# Fitting a nanobody to the helices and strand of a TerB family protein

How does a binder grip a surface where greasy side chains lie among charged ones, beside a stretch of exposed backbone? Covering the nonpolar parts is favorable, but every polar group stripped of water needs a new partner. That was the problem posed by this site, formed by helices and a short strand on a tellurite resistance TerB family protein from Chitinilyticum.

The target, possibly one domain of the full protein: MGLLDKAFGLVTKTNDESVQGAFVNLCIAAAGADGCVSNQEGRSIMTYIARLKMFDEINDGKLEKLFDKAFATLESKGALELVKLGAGGIPKELRPTAFACVADIVLADGELEDDEKEVLERIVTALELDQATAVSIIEVMLIKNKM

The starting binder, a nanobody (VHH) of 126 residues: DVQLVESGGGLVQAGGSLRVSCAASGRTSSIFAMGWFRQAPGKEREFVAAITSMGGSTYYADSVKGRFTISRDSAKNTVYLQMNSLKPEDTAVYYCAAEESYYIGGLYNPEKYDYWGQGTQVTVSS

Co-folded model of the target and the binder:
Amino acid sequence: MGLLDKAFGLVTKTNDESVQGAFVNLCIAAAGADGCVSNQEGRSIMTYIARLKMFDEINDGKLEKLFDKAFATLESKGALELVKLGAGGIPKELRPTAFACVADIVLADGELEDDEKEVLERIVTALELDQATAVSIIEVMLIKNKM
Amino acid sequence: DVQLVESGGGLVQAGGSLRVSCAASGRTSSIFAMGWFRQAPGKEREFVAAITSMGGSTYYADSVKGRFTISRDSAKNTVYLQMNSLKPEDTAVYYCAAEESYYIGGLYNPEKYDYWGQGTQVTVSS
């Protein structure tokens, strides 16, 4: 098994539909922390996600179906279970990246509401992310979003 | 604002079919889901069917599953309800509704829908 096969194996894992769905679940759980997600907010999150490398090859129709599935899961199982299902589907090496993206979405206006803080803390726990890393990520997003 | 206009109601014999439609205009890009509710005299408005604007997921009340089909034409901002195997108990005013936001339980709850049509009468004779 050659060195290039290992590198390409890592890339193909990045495009896994189950990982894509898991990440969408985390985003919707965070956005729906107060029990509500406007269509405008959902569309804005979709635009953000479409620019990520993990989602390079997904078409818009498939991405919309992942969002519908996440909303259906939120409906049937609640936000806490959606966090668990999302976090459980993220490979360990991508967990800091997933949290950084979710934090970027949630902190886009430079503010953190109480419901969002609680869900972010639950996401950190579910991803088994160390608190120093999570705090550093949040601090960077707050710095970035001042512009 | 969003305006909703229903059409296609009428009188039909039991076992028959009818198609109602709902045309949306205005700020239609703000719509998360569109749905149909119905209200018989002396009864509460009840959920019939809904369809999401994103992935086109459909939802049905148990009483209409297998008989009714909700669909959309995104280019025309129009939602359809095809009603087959109609029964006298399907007699009601059918209302089109739209909501701008997802809420837990919201697709089934008339109080969560932001915009409503005037309603169209469907009468199923025995």
């Amino acid at each position: 098994m050659g060195l290039l096969d290992k590198a390409f194996g890592l890339v193909t894992k990045t495009n896994d539909e189950s990982v894509q769905g898991a990440f969408v679940n985390l985003c919707i759980a965070a956005a729906g922390a107060d029990g509500c997600v406007s269509n405008q907010e959902g569309r804005s999150i979709m635009t953000y996600i479409a620019r990520l490398k993990m989602f390079d090859e997904i078409n818009d129709g498939k991405l919309e179906k992942l969002f519908d599935k996440a909303f259906a899961t939120l409906e049937s199982k609640g936000a806490l279970e959606l966090v668990k299902l999302g976090a459980g589907g993220i490979p360990k090496e991508l967990r800091p990246t997933a949290f950084a993206c979710v934090a970027d979405i949630v902190l886009a206006d430079g503010e953190l509401e109480d419901d969002e803080k609680e869900v972010l803390e639950r996401i950190v726990t579910a991803l088994e992310l160390d608190q120093a890393t999570a705090v550093s990520i949040i601090e960077v997003m707050l710095i970035k979003n001042k512009m | 604002d969003v305006q909703l206009v229903e059409s296609g109601g009428g009188l039909v014999q039991a076992g028959g079919s009818l198609r109602v439609s709902c045309a949306a205009s205005g700020r239609t890009s703000s719509i998360f889901a569109m749905g149909w509710f119905r209200q018989a005299p002396g009864k509460e408005r009840e959920f019939v069917a809904a369809i999401t604007s994103m992935g086109g997921s459909t939802y049905y009340a148990d009483s209409v599953k297998g008989r009714f089909t909700i669909s959309r034409d995104s280019a025309k901002n129009t939602v359809y309800l095809q009603m087959n195997s109609l029964k006298p108990e399907d007699t009601a005013v059918y209302y089109c509704a739209a909501e701008e936001s997802y809420y837990i339980g919201g697709l089934y709850n008339p109080e969560k829908y932001d915009y409503w049509g005037q309603g169209t009468q469907v009468t199923v004779s025995s």

All structures and binding effects here were computed, and none was measured. Numbering is sequential along each chain and follows no antibody scheme.

In the starting model, the binder's CDR1 loop met target N39 and F71, CDR2 lay against the helices around M46 and D68, and CDR3 ran along the strand from C36 to S38 and reached E75. Each mutant was built from and compared with the best design so far, which we call the reference.

## 1. F32N and G105D

Binder F32 in CDR1 packed against target N39 and F71, while the backbone of G105 in CDR3 hydrogen-bonded to target E75. Replacing both brought a large predicted loss of affinity.

The mutant had no reliable docked structure. Removing a ring from F71 and putting an acid near E75 were both plausible causes, but their effects could not be separated.

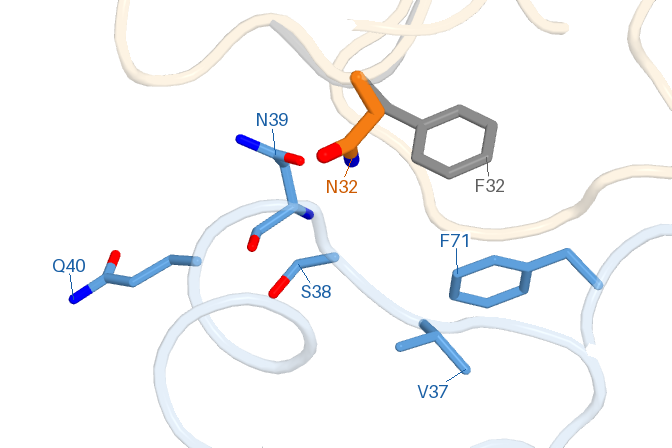
F32N laid onto the reference pose near target N39 and F71, with the old side chain gray, the new one orange and target residues blue. Each close-up shows one of several predicted models, with close polar atoms joined by dashes; the description keeps to bonds found in a majority of the models.

## 2. Y103H

The binder's Y103 rested against C36 on the target strand. With histidine there, predicted affinity rose, and Y103H joined the reference.

H103 still packed on C36. A smaller ring evidently sufficed, though the contacts did not explain the gain.

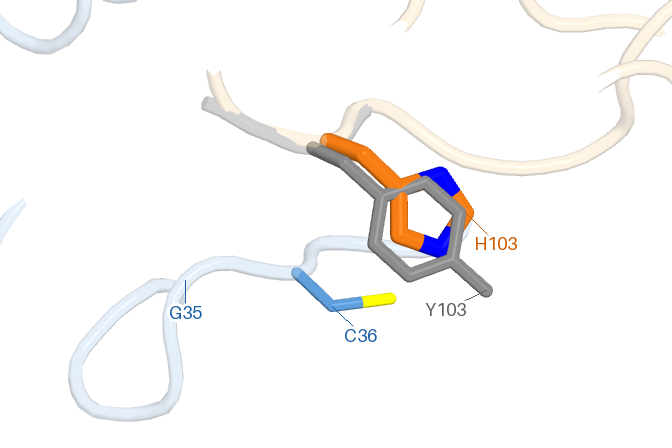
Y103H beside target G35 and C36.

## 3. Y102H

Next door, binder Y102 paired its backbone with target V37, packed against V37, F71 and L74, and hydrogen-bonded to E75. This replacement was expected to reduce affinity sharply.

H102 kept the backbone pairing and the bond to E75, but its packing shifted from the three nonpolar residues to E75. Binder I104 picked up a contact with L74. Histidine was probably too small and polar to cover this hydrophobic patch.

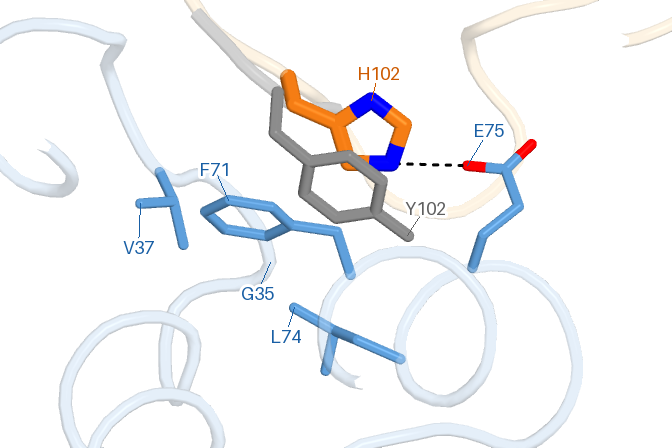
Y102H among target V37, F71, L74 and E75.

## 4. I31L and S57Q

Binder I31 made a backbone hydrogen bond to target N39. In CDR2, S57 lay against target D68 and bonded to it through both backbone and side chain. Predicted affinity fell for the double mutant.

Both backbone bonds survived, but Q57 lacked serine's side-chain bond, and binder F32 came away from N39. Glutamine may have been too long to reach back to D68, although I31L could also have contributed.

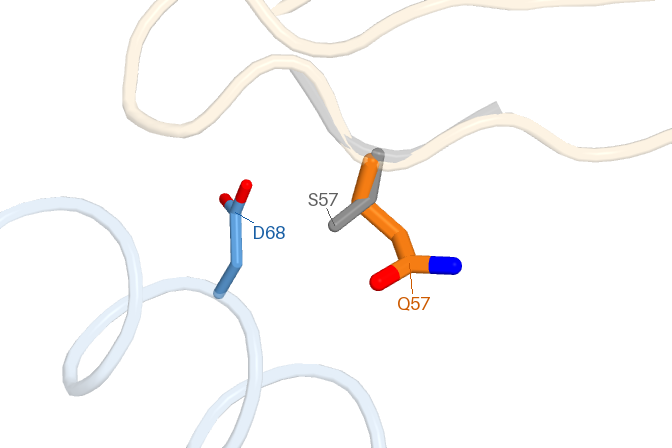
S57Q next to target D68.

## 5. M54A and Y102K

Binder M54 lay between the helices, touching target G42, R43, M46, E64 and F67, while Y102 covered V37, F71 and L74. Changing them together gave a steep predicted loss.

No dependable pose emerged. Alanine would leave the space between the helices largely empty, and lysine would bring a charge to a nonpolar patch, so either could have been responsible.

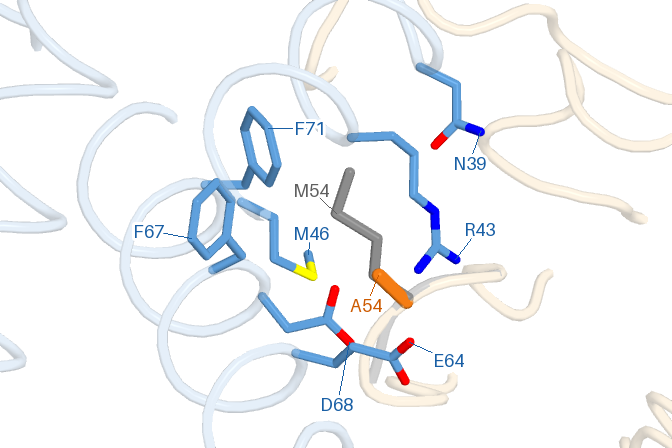
M54A laid onto the reference pose, near target R43, M46, E64 and F67.

## 6. S101G and Y102K

Here Y102K, at the hydrophobic patch, was paired with a replacement of binder S101, which packed on target S38. Predicted affinity dropped heavily.

The placement of the binder was again uncertain. Besides the loss of the ring, glycine might have loosened a stretch of CDR3 that paired with the target backbone.

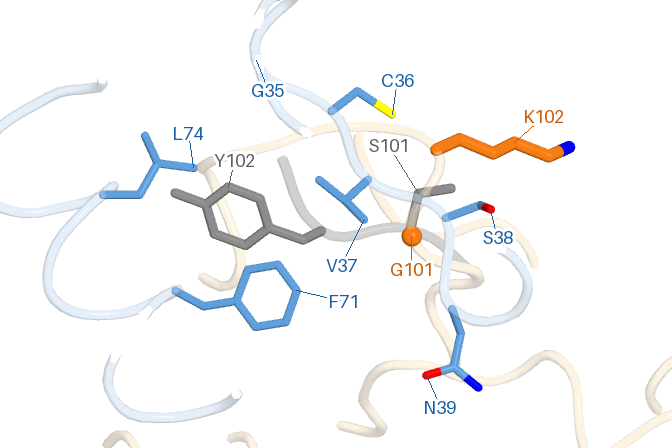
S101G and Y102K laid onto the reference pose, along target V37 and S38 and near F71 and L74.

## 7. S101R and Y102K

This mutant put arginine in place of the serine that touched target S38, again with lysine for the ring on V37, F71 and L74. The pair was expected to reduce affinity greatly.

It too lacked a trustworthy pose, so nearby target acids such as E75 apparently offered no rescue. Y102K was common to these three mutants and thus the natural suspect, but it was never tested alone.

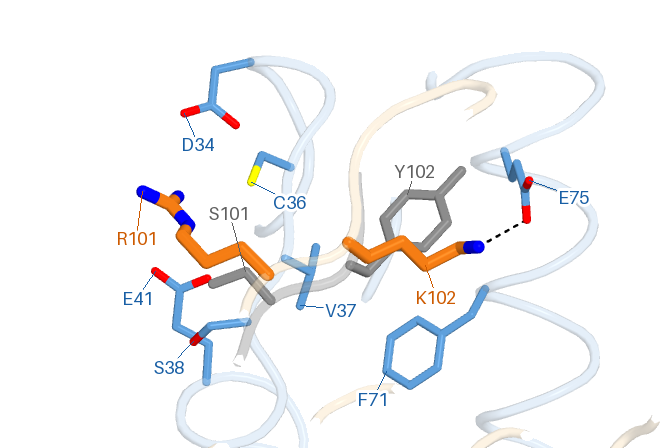
S101R and Y102K near target D34, S38, E41, F71 and E75.

## 8. T52N and S101V

Binder T52 hydrogen-bonded to target D68, and S101 sat against S38. The result of replacing them was a large predicted loss.

N52 kept a bond to D68, and V101 touched both C36 and S38. Elsewhere, binder S53 gained a bond to N39 and I104 touched L74, but I31 and G55 lost their backbone bonds to N39 and D68, and M54 left E64. The bulkier residues may have nudged the loops out of position.

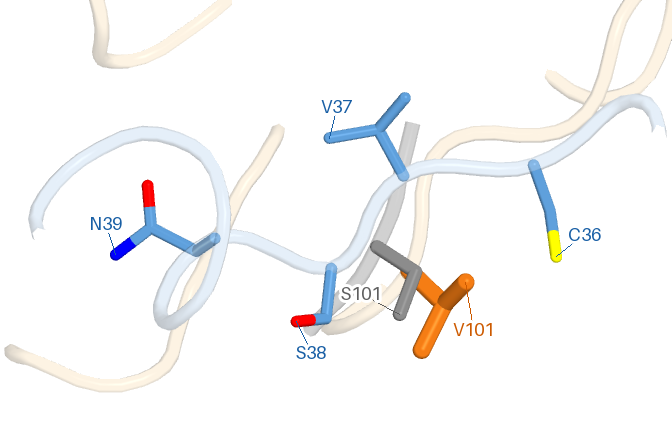
S101V alongside target C36, V37, S38 and N39.

## 9. M54W and L107F

Binder M54 occupied the space around target G42, M46 and F67, whereas L107 in CDR3 had no lasting contact with the target. These replacements were expected to enhance affinity, and both entered the reference.

W54 kept methionine's contacts, extended to D68 and F71, and hydrogen-bonded to N39. Binder I104 gained packing on L74, while G55 lost its bond to K65. F107 made no consistent contact in this model. Tryptophan, with its broad face and ring NH donor, was therefore the likelier source of the gain, though the pairing left that unproven.

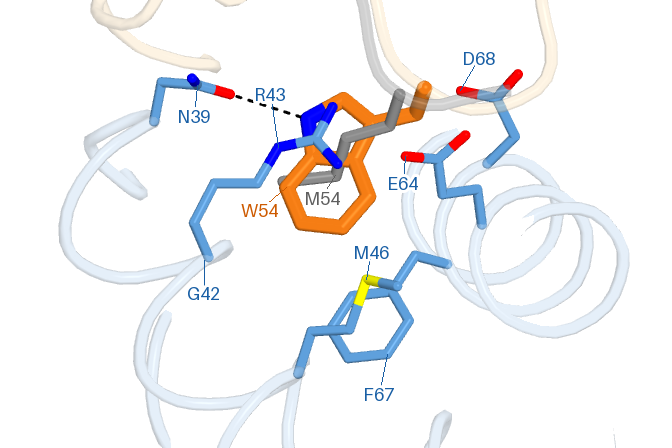
M54W amid target N39, G42, R43, M46, F67 and D68.

## 10. Y102N and I104S

Y102 still covered the target's hydrophobic patch. Binder I104 now packed on target G35 and L74 and paired its backbone with G35. With asparagine and serine in their places, predicted affinity fell a long way.

The binder could not be placed with confidence. Two small polar side chains presumably left too little nonpolar surface to cover L74 and its neighbors.

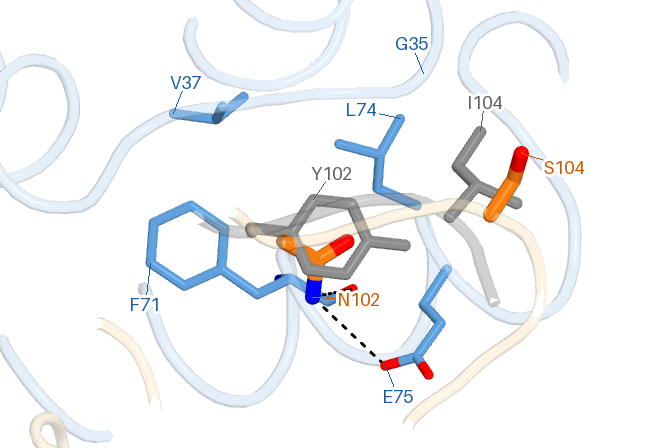
Y102N and I104S near target G35, V37, F71 and L74.

## 11. G56D and Y102F

The backbone of binder G56 bonded to target D68, and Y102, besides its packing, hydrogen-bonded to the side chain and backbone of E75. This mutant showed a predicted gain and became the reference.

F102 kept the pairing with V37 and packed on V37, F71, L74 and E75. The hydroxyl's bonds were thus dispensable, which suggested, together with Y102H, that the hydrophobic ring mattered most. D56 kept the backbone bond to D68, although binder T52 lost its packing on that residue and G55 its bond. The contacts did not reveal which replacement supplied the gain.

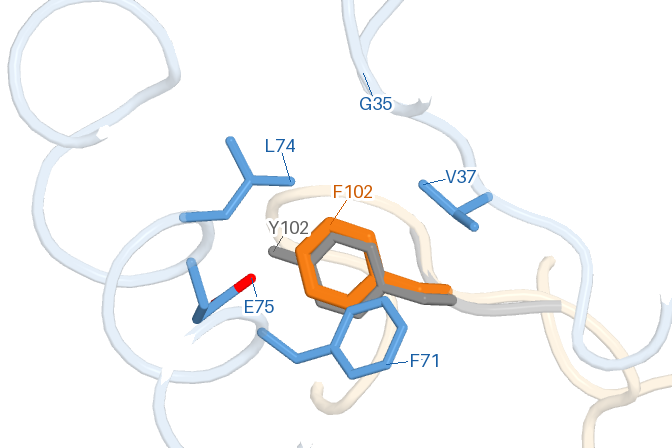
Y102F against target V37, F71, L74 and E75.

## 12. G55Y and D56W

Binder G55 now only grazed target D68, while D56 bonded to it through the backbone. Two aromatic replacements here were expected to reduce affinity.

Y55 packed on K65 and D68, and W56 preserved the backbone bond. Added contact was not enough, perhaps because the rings covered charged residues that favor water, or because the turn needed glycine's flexibility at 55.

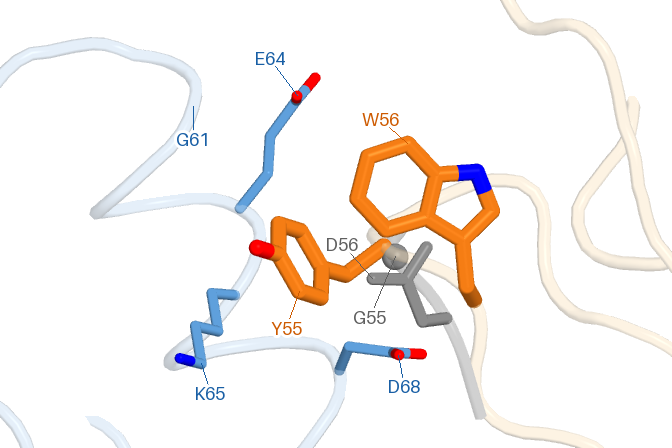
G55Y and D56W near target E64, K65 and D68.

## 13. I31P

Binder I31 held target N39 through a backbone hydrogen bond. Proline in its place led to a large predicted loss.

P31 scarcely reached N39, and binder S29 also lost its bond to that residue, despite new backbone bonds from S30 to N39 and from G55 to D68. Proline has no backbone NH and restricts the chain, so it probably both removed a donor and reshaped CDR1.

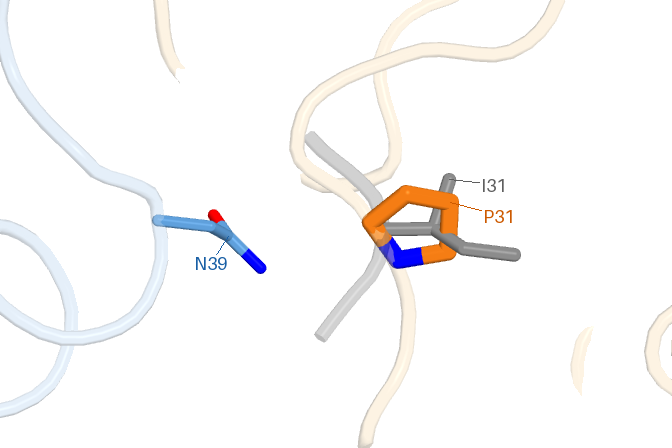
I31P beside target N39.

## 14. W54F

Binder W54 filled the space between the helices and hydrogen-bonded to target N39. Predicted affinity declined when it became phenylalanine.

F54 retained most of the packing but lost the contact with D68 and the bond to N39. This single replacement suggested that tryptophan's extra reach, its NH donor, or both mattered beyond aromatic character alone.

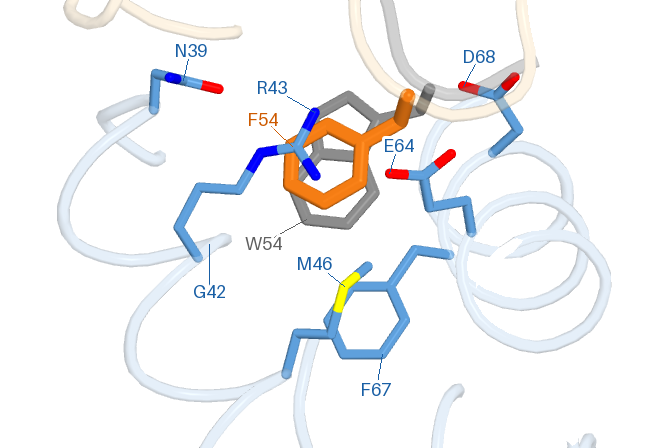
W54F among target N39, R43, M46, F67 and D68.

## 15. F32L and G105D

We returned to binder F32, packed on target N39 and F71, and G105, whose backbone bonded to E75. Leucine and aspartate were expected to reduce affinity severely.

L32 touched N39 but no longer F71. D105 made a backbone bond with E75, yet brought its negative charge close to that glutamate. Binder F102 also lost packing on V37, and I104 on L74. Lost ring contact and charge repulsion would both fit mutant 1 as well, but neither was isolated.

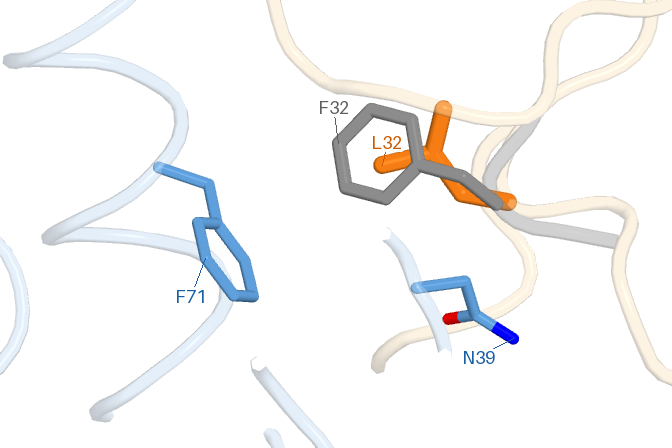
F32L near target N39 and F71.

## 16. I31V and S101P

Binder I31 bonded to target N39, and S101 packed on S38, between the backbone pairings made by binder E100 and F102. The predicted loss from replacing them was large.

V31 kept its bond. P101 packed on C36 instead of S38, and E100 lost its backbone pairing with N39. That pointed to proline distorting CDR3, though a contribution from valine could not be excluded.

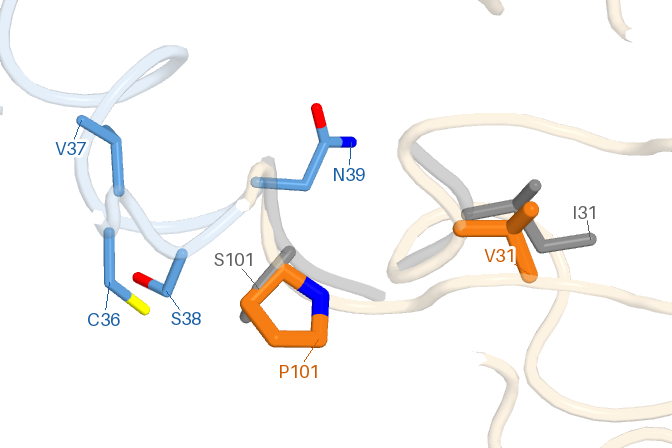
S101P and I31V with target C36, V37, S38 and N39.

## 17. S53N

In the reference, binder S53 made a backbone hydrogen bond to target R43. Asparagine left predicted affinity essentially unchanged, and serine was retained.

N53 made the same bond, and binder G55 regained its bond to D68. Because the link to R43 used the backbone, the side chain probably mattered little.

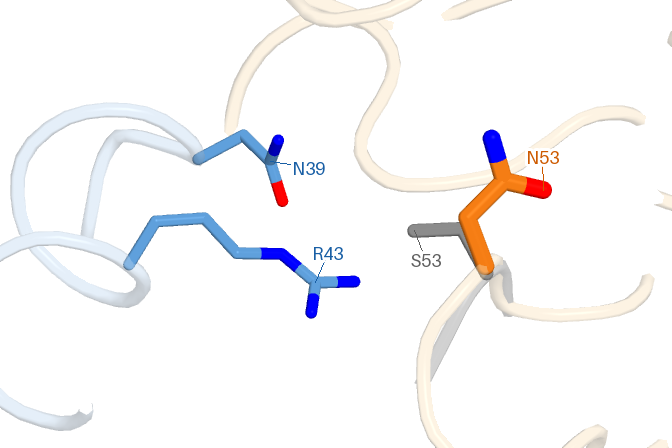
S53N near target N39 and R43.

## 18. S29N

Binder S29 in CDR1 bonded through its backbone to target N39. Predicted affinity held about level with asparagine, so the reference stayed as it was.

N29 preserved the bond and added no contact, as would be expected of a side chain facing away from the target.

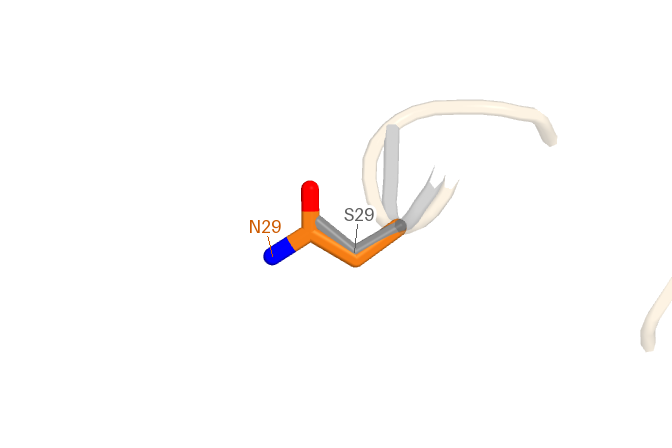
S29N, with no target residue close enough to be drawn.

## What the predictions favored at this site

The best design was mutant 11, carrying M54W, G56D, Y102F, Y103H and L107F. Its predicted affinity was far above that of the start, and its interface was modelled with confidence, with binder F107 now resting against target E75.

Its sequence: DVQLVESGGGLVQAGGSLRVSCAASGRTSSIFAMGWFRQAPGKEREFVAAITSWGDSTYYADSVKGRFTISRDSAKNTVYLQMNSLKPEDTAVYYCAAEESFHIGGFYNPEKYDYWGQGTQVTVSS

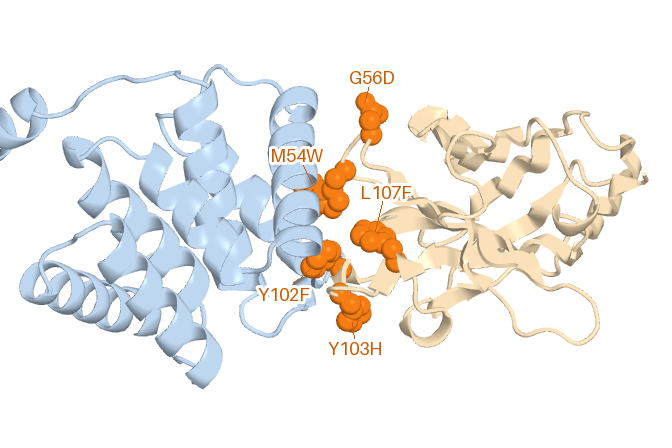
The final complex, with the target pale blue, the binder pale orange and side chains that differ from the start as orange spheres.

The predictions favored two aromatic anchors on the binder. Position 54 did best with tryptophan, which filled the space by target M46 and F67 and bonded to N39. Position 102 suited a large hydrophobic ring over V37, F71 and L74, with no need for a hydroxyl. Binder F32 on F71 and I104 on L74 appeared to support these anchors, and histidine was preferred to tyrosine at 103, against C36.

Around them ran a network of hydrogen bonds, mostly from the binder's backbone: CDR1 to target N39, CDR2 to R43 and D68, and CDR3 to G35, V37, N39 and E75. Small residues at binder positions 52, 55, 57, 101 and 105 were never bettered, although each was changed only in combination. Positions 29 and 53 tolerated asparagine, and 56 accommodated aspartate.

The predictions argued against polar or charged replacements of the ring at 102, smaller side chains at 32 and 54, proline at 31 or 101, paired bulky rings at 55 and 56, and an acid at 105 beside target E75. They favored filling the nonpolar spaces while leaving the loop backbones free to meet their polar partners.